Target, a bacterial corrinoid adenosyltransferase: MTSNAQPLSSLPANRRGRVQLYTGDGKGKTTAALGLAFRAAGHGWRVHILHFMKQDSSYGEIHSAGRMGNNWQVEQCGRPNFVNRQHPAPEDIACAQQGLQRAFTLAREGQIDLLILDELINALDFGLVSLEAVLELLACRAPATELVLTGRNAPAPLIAAADLVTEMRCIKHYYNAGLEARLGIEY

Starting design, a 69-residue minibinder: NEFKKIFKKLDKDLSKSGVSDSQKVFDKAHESLYKAEKKKGKKGKLSKEDKKYIDKFEKKAKNWFRATR

In silico complex, binder last:
Amino acid sequence: MTSNAQPLSSLPANRRGRVQLYTGDGKGKTTAALGLAFRAAGHGWRVHILHFMKQDSSYGEIHSAGRMGNNWQVEQCGRPNFVNRQHPAPEDIACAQQGLQRAFTLAREGQIDLLILDELINALDFGLVSLEAVLELLACRAPATELVLTGRNAPAPLIAAADLVTEMRCIKHYYNAGLEARLGIEY
Amino acid sequence: NEFKKIFKKLDKDLSKSGVSDSQKVFDKAHESLYKAEKKKGKKGKLSKEDKKYIDKFEKKAKNWFRATR
């Protein structure tokens, strides 16, 4: 029975979906979410990954999607341009809002075991979506759906609403030594 | 060229900052570019050289973003 009518409180604790945040300034937020997704897919979980603020087919995880089973779905919502954090273009706001509406649909329907909203925290930080809307998304998700959000600068109310929060701290990075993002490693 | 100056300052500031501080450096450069673009739009169109340095900024910002995901 795949009924989504069941209230969250009626599921056993080990079957209730949790909210996870991967935040911080260090590399690893997206990689950790993808690693979790890889593990979950290996157990037959229905995995859906939605990348915010991105329109770029060169990323290896986009190529990998074609080699995963039918329980692995990947979407990008955004434009190829770098978003101005202080003066976001109306087009970037519209793309992020469309992505958020897609996330609401995916989260509510009960058809997904693991939903990853990659860089949604960045979209929030850039003002492309509202904190209120993101908190509503967390609250409206199907009871058994695990939800993972990634991005920099997670605000305190979002942290308070989550069940698990991991901060990726940038202790040392080869970017500071002039090494640019590398195919296969960063994309 | 004003756009070139903004980009060169970005390069200098990034060489002095850690990855954790880079967001502020990019934000400052982006604000300067935004103001320069608005100013130029009132008087005329962006030149080929102006667009070159705007594109250089975008490439550098995307590279940083990729590196820290």

The site lay mostly on target loops: a stretch around Lys29, another from Asn81 to His87, Arg152, and the segment from Cys170 to Tyr187. The binder met it mainly with its second and third helices and its C-terminus. All structures and binding outcomes here were computed, not measured. Each candidate carried one or two replacements in the binder and was compared with the template, the best design up to that point.

## Candidate 1

With p.Glu31Gln, predicted affinity held steady, and the template stayed. Like the glutamate in helix 2, glutamine hydrogen-bonded to target His87, and it also rested against Gln86. The negative charge appeared dispensable.

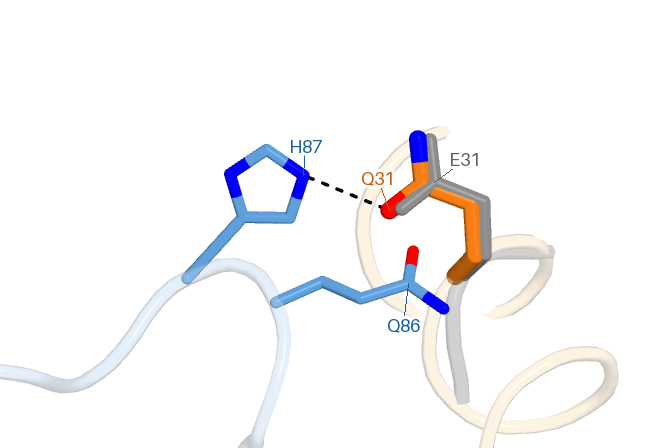
Binder p.Glu31Gln beside target Gln86 and His87, with the old side chain gray, the new one orange and target residues blue. In every panel, a dashed line is a polar contact in that particular model; the discussion ignores those that don't recur across predictions.

## Candidate 2

Computed binding was unchanged by p.Phe26Val+p.Lys62Ile, and neither was kept. In helix 2, Phe26 had grazed target Tyr175, whereas valine settled against Phe82. In helix 3, isoleucine retained the lysine's contact with target Phe82 but lost Asn81 and a hydrogen bond to the Pro80 backbone. Gains and losses may have cancelled.

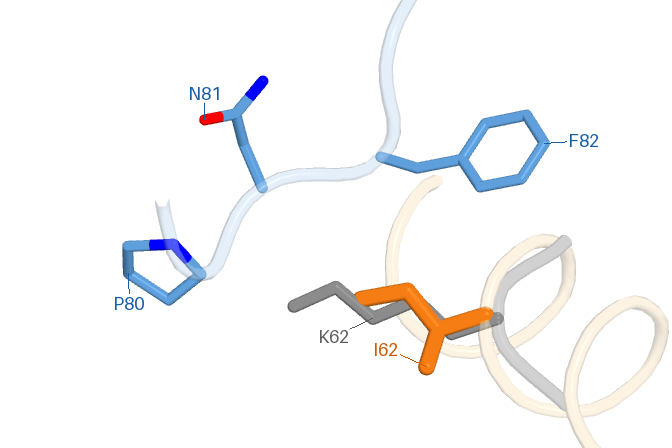
Binder p.Lys62Ile with target Pro80, Asn81 and Phe82.

## Candidate 3

The replacement p.Glu58Tyr performed on a par with the template in silico and was set aside. This helix 3 glutamate had touched target Asn81 and Phe82, hydrogen-bonding to the latter's backbone. Tyrosine kept only the packing on Phe82, and pairing the rings brought no evident benefit.

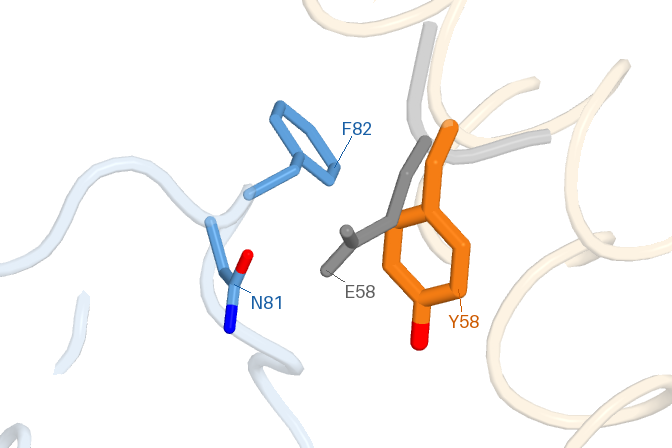
Binder p.Glu58Tyr with target Asn81 and Phe82.

## Candidate 4

By the model, p.Asp27Val was about as likely to bind as the template, which remained in place. In helix 2, aspartate had formed a salt bridge with target Arg85 and a backbone hydrogen bond with Gln86. Valine simply leaned on both. Packing, perhaps helped by new hydrogen bonds elsewhere, seemed an adequate substitute.

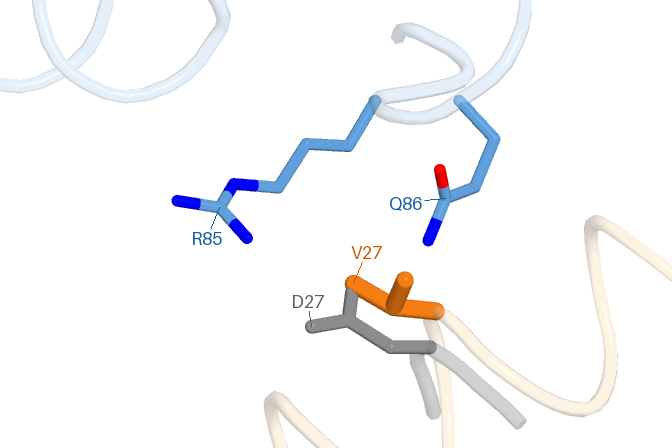
Binder p.Asp27Val with target Arg85 and Gln86.

## Candidate 5

The pair p.Phe57Leu+p.Glu58Ala left predicted affinity level and was not adopted. Phe57 had only brushed target Phe82, while Glu58 had engaged both Asn81 and Phe82. Neither new side chain made lasting contact, suggesting that this part of helix 3 contributed little.

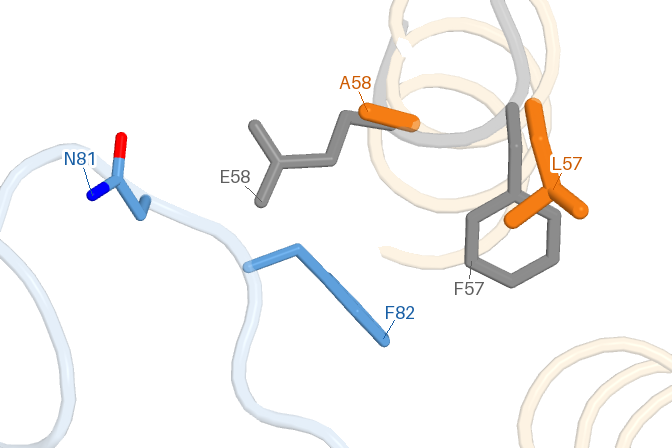
Binder p.Phe57Leu and p.Glu58Ala with target Asn81 and Phe82.

## Candidate 6

With p.Trp64Tyr, computed binding went up, and this candidate became the template. Tryptophan in helix 3 had lain against target Arg152 and Tyr175. Tyrosine preserved both contacts and added a hydrogen bond to Arg152. Its hydroxyl can accept a bond from arginine, which the indole NH cannot, a plausible source of the gain. Elsewhere, binder Ser20 and Gln23 gained hydrogen bonds to target Asp25 and Asp125, respectively.

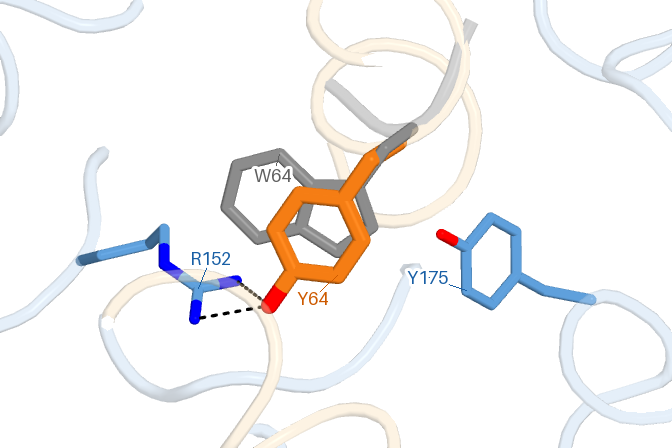
Binder p.Trp64Tyr with target Arg152 and Tyr175.

## Candidate 7

Predicted affinity barely moved with p.Glu58Arg, so the template stood. Glutamate had rested on target Phe82, while arginine only skimmed Asn81. Having accepted an aromatic ring, a small side chain and now the opposite charge, binder position 58 looked permissive.

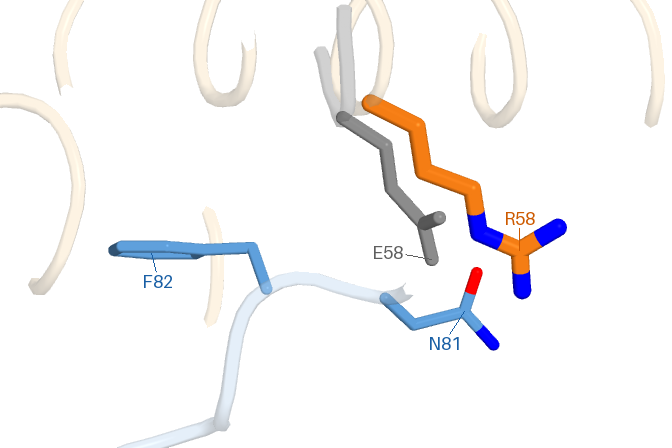
Binder p.Glu58Arg with target Asn81 and Phe82.

## Candidate 8

The replacement p.Phe26Lys badly underperformed in silico and was discarded. Phenylalanine had made glancing contact with target Tyr175, and lysine did little more with Phe82, so direct contacts hardly explained the drop. Since valine had been tolerated here, the charge may have disturbed nonpolar packing around helix 2. Binder Ser20 and Gln23 also lost their hydrogen bonds to target Asp25 and Asp125.

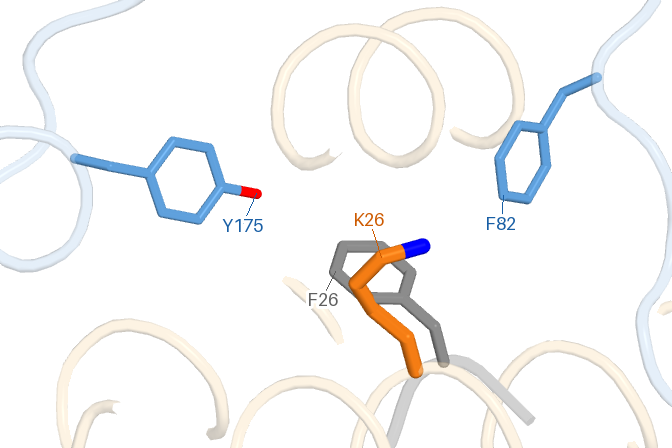
Binder p.Phe26Lys with target Phe82 and Tyr175.

## Candidate 9

For p.Phe65Met, computed binding was much the same, and the template was retained. The helix 3 phenylalanine had reached target Phe82, Phe126 and Arg152, while methionine reached only Phe82. A flexible hydrophobic side chain apparently sufficed.

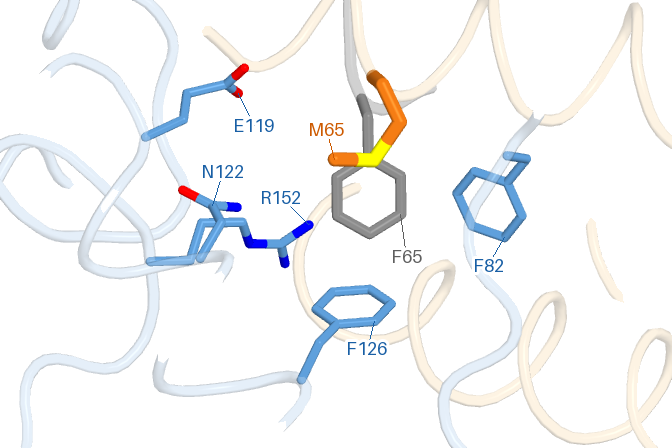
Binder p.Phe65Met with target Phe82, Glu119, Asn122, Phe126 and Arg152.

## Candidate 10

Predicted affinity fell sharply with p.Val19Lys+p.Asp27Ser, and both were dropped. Val19, in the loop before helix 2, had nestled against target Cys170 and His173, whereas lysine scarcely reached Asn176. Serine gave up the salt bridge to target Arg85 but hydrogen-bonded to Gln86. Because p.Asp27Val had shed that bridge harmlessly, losing the nonpolar contact at position 19 was the likelier cause, though it was not tested alone.

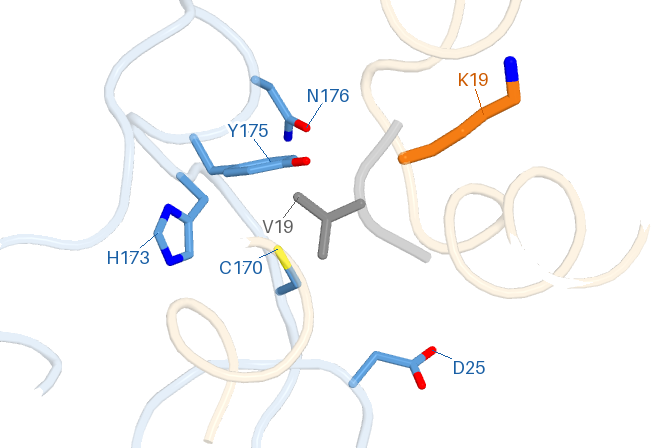
Binder p.Val19Lys with target Asp25, Cys170, His173, Tyr175 and Asn176.

## Candidate 11

The pair p.Lys28His+p.Ala67Asp was less likely to bind, by the model, and was not carried forward. Binder position 28 made no stable target contact in either form. Near the end of helix 3, aspartate kept alanine's backbone hydrogen bond to target His173 and touched Tyr175, but placed its negative charge beside Glu186. Repulsion may have contributed, as may binder Asn63 losing its hold on target Glu180 and Ala181.

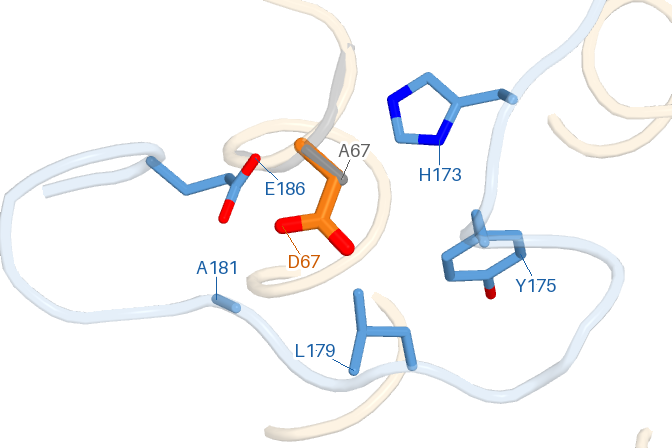
Binder p.Ala67Asp with target His173, Tyr175, Leu179, Ala181 and Glu186.

## Candidate 12

Computed binding went down steeply with p.Leu14Ala+p.Tyr34Val, leaving the template as it was. In helix 1, leucine had lightly touched target Tyr175, and alanine lost even that. In helix 2, tyrosine had packed against target His87, whereas valine only grazed Asn84. Both side chains shrank, possibly weakening the interface or the binder's own packing, and their effects could not be separated.

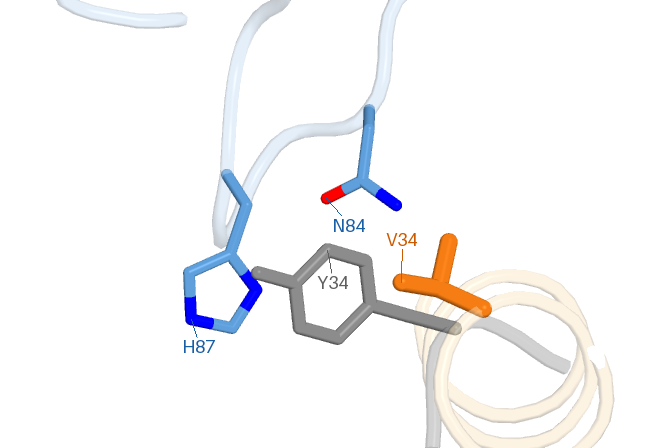
Binder p.Tyr34Val with target Asn84 and His87.

## Candidate 13

The pair p.Ala67Phe+p.Arg69Gln outperformed the template in silico and took its place. Where alanine had offered a backbone hydrogen bond to target His173, phenylalanine packed among His173, Tyr174, Tyr175, Leu179, Glu180, Ala181 and Glu186, apparently filling unused space.

The terminal arginine had formed salt bridges with target Glu61, Asp118 and Glu119, but lay near the like-charged Lys54. Glutamine gave up those bridges and hydrogen-bonded to both Lys54 and Glu119, while its backbone stayed bound to target Lys29 and Thr30 and added Gly28. An amide both donates and accepts hydrogen bonds, which may suit these mixed charges. Either replacement, or both, could have produced the gain.

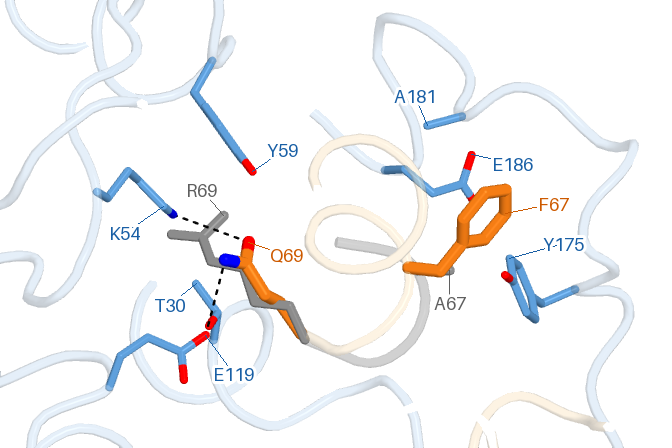
Binder p.Ala67Phe and p.Arg69Gln with target Thr30, Lys54, Tyr59, Glu119, Tyr175, Ala181 and Glu186.

## Candidate 14

With p.Gln23Tyr+p.Phe57Met, predicted affinity fell, and neither was retained. In helix 2, glutamine had loosely touched target Phe82, Arg85, Phe126 and Arg152, while tyrosine pressed on Arg152 alone. Methionine lost the contact of Phe57 with target Phe82. Leucine had earlier been tolerated at 57, so the bulky tyrosine was a suspect, particularly as binder Ser20 also lost its bond to target Arg152.

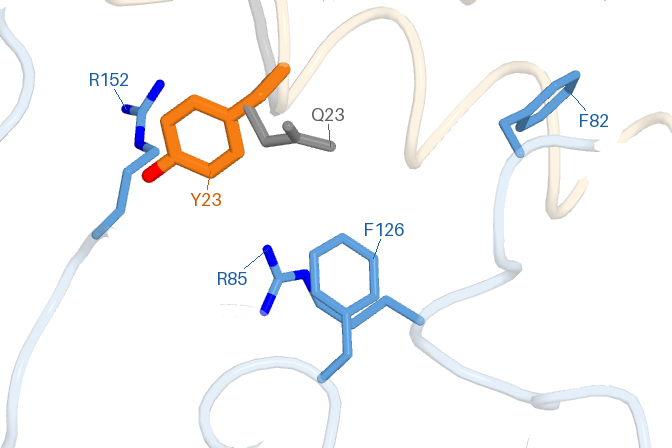
Binder p.Gln23Tyr with target Phe82, Arg85, Phe126 and Arg152.

## Candidate 15

By the model, p.Ser20Asn+p.Gln69Ile was less likely to bind, and the template was kept. In the binder loop, asparagine stayed against target Asp25 but lacked serine's backbone hydrogen bond to Arg152. Isoleucine packed on target Thr30, Tyr59 and Glu119 but could not reproduce glutamine's hydrogen bonds to Lys54 and Glu119. Leaving those charges unpartnered may have been costly, although the two replacements were not separated.

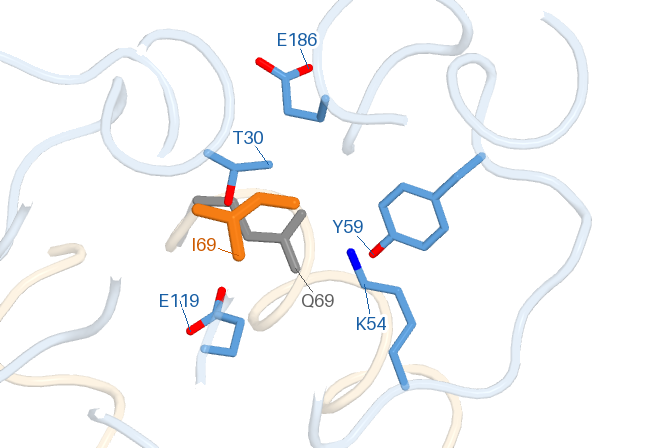
Binder p.Gln69Ile with target Thr30, Lys54, Tyr59, Glu119 and Glu186.

## Candidate 16

The replacement p.Ser20Lys made no clear difference to computed binding and was not adopted. Like serine, lysine lay against target Asp25 and bonded to Arg152 through its backbone. The added charge formed no salt bridge, and binder Val19 slipped off target Cys170.

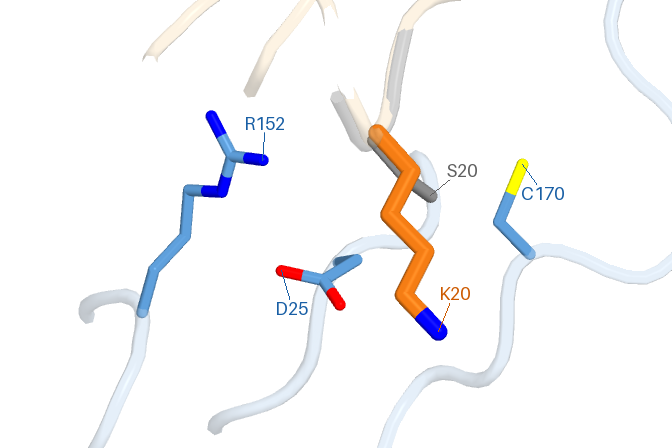
Binder p.Ser20Lys with target Asp25, Arg152 and Cys170.

## What the predictions favored

The best design was candidate 13, carrying p.Trp64Tyr+p.Ala67Phe+p.Arg69Gln. It far outperformed the starting design in silico, with a confidently predicted interface.

Final sequence: NEFKKIFKKLDKDLSKSGVSDSQKVFDKAHESLYKAEKKKGKKGKLSKEDKKYIDKFEKKAKNYFRFTQ

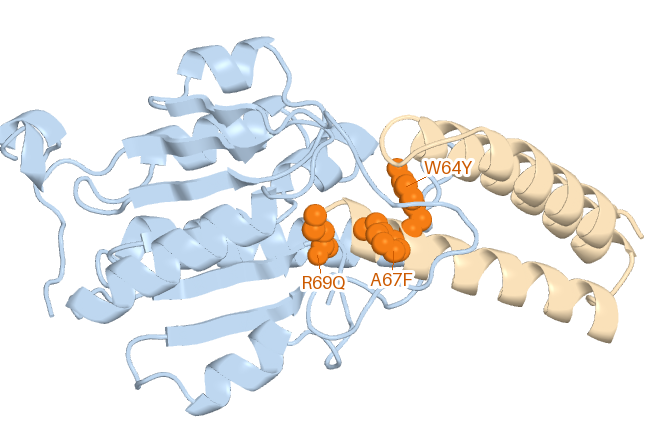
The final complex, with the target pale blue, the binder pale orange and the side chains that differ from the start as orange spheres.

The predicted gains came from the binder's C-terminal end. At position 64, the predictions favored an aromatic ring able to hydrogen-bond to target Arg152 while resting on Tyr175. As a pair, they favored a large nonpolar ring at 67, against the target's His173 to Glu186 segment, and a neutral polar residue at 69, bonding to Lys54 and Glu119 with its backbone anchored at Gly28 to Thr30. Binder Asn63 and Arg66 supported this region but were never varied.

The predictions also favored keeping binder positions 19 and 26 nonpolar, and probably keeping Leu14 and Tyr34 large. Position 58 was permissive, and 20, 27, 31 and 65 each accepted an alternative. The clearest thing to avoid was lysine at 26. On the weaker evidence of paired replacements, the predictions also argued against lysine at 19, an acid at 67 beside target Glu186, a bulky ring at 23 and a purely hydrophobic side chain at 69.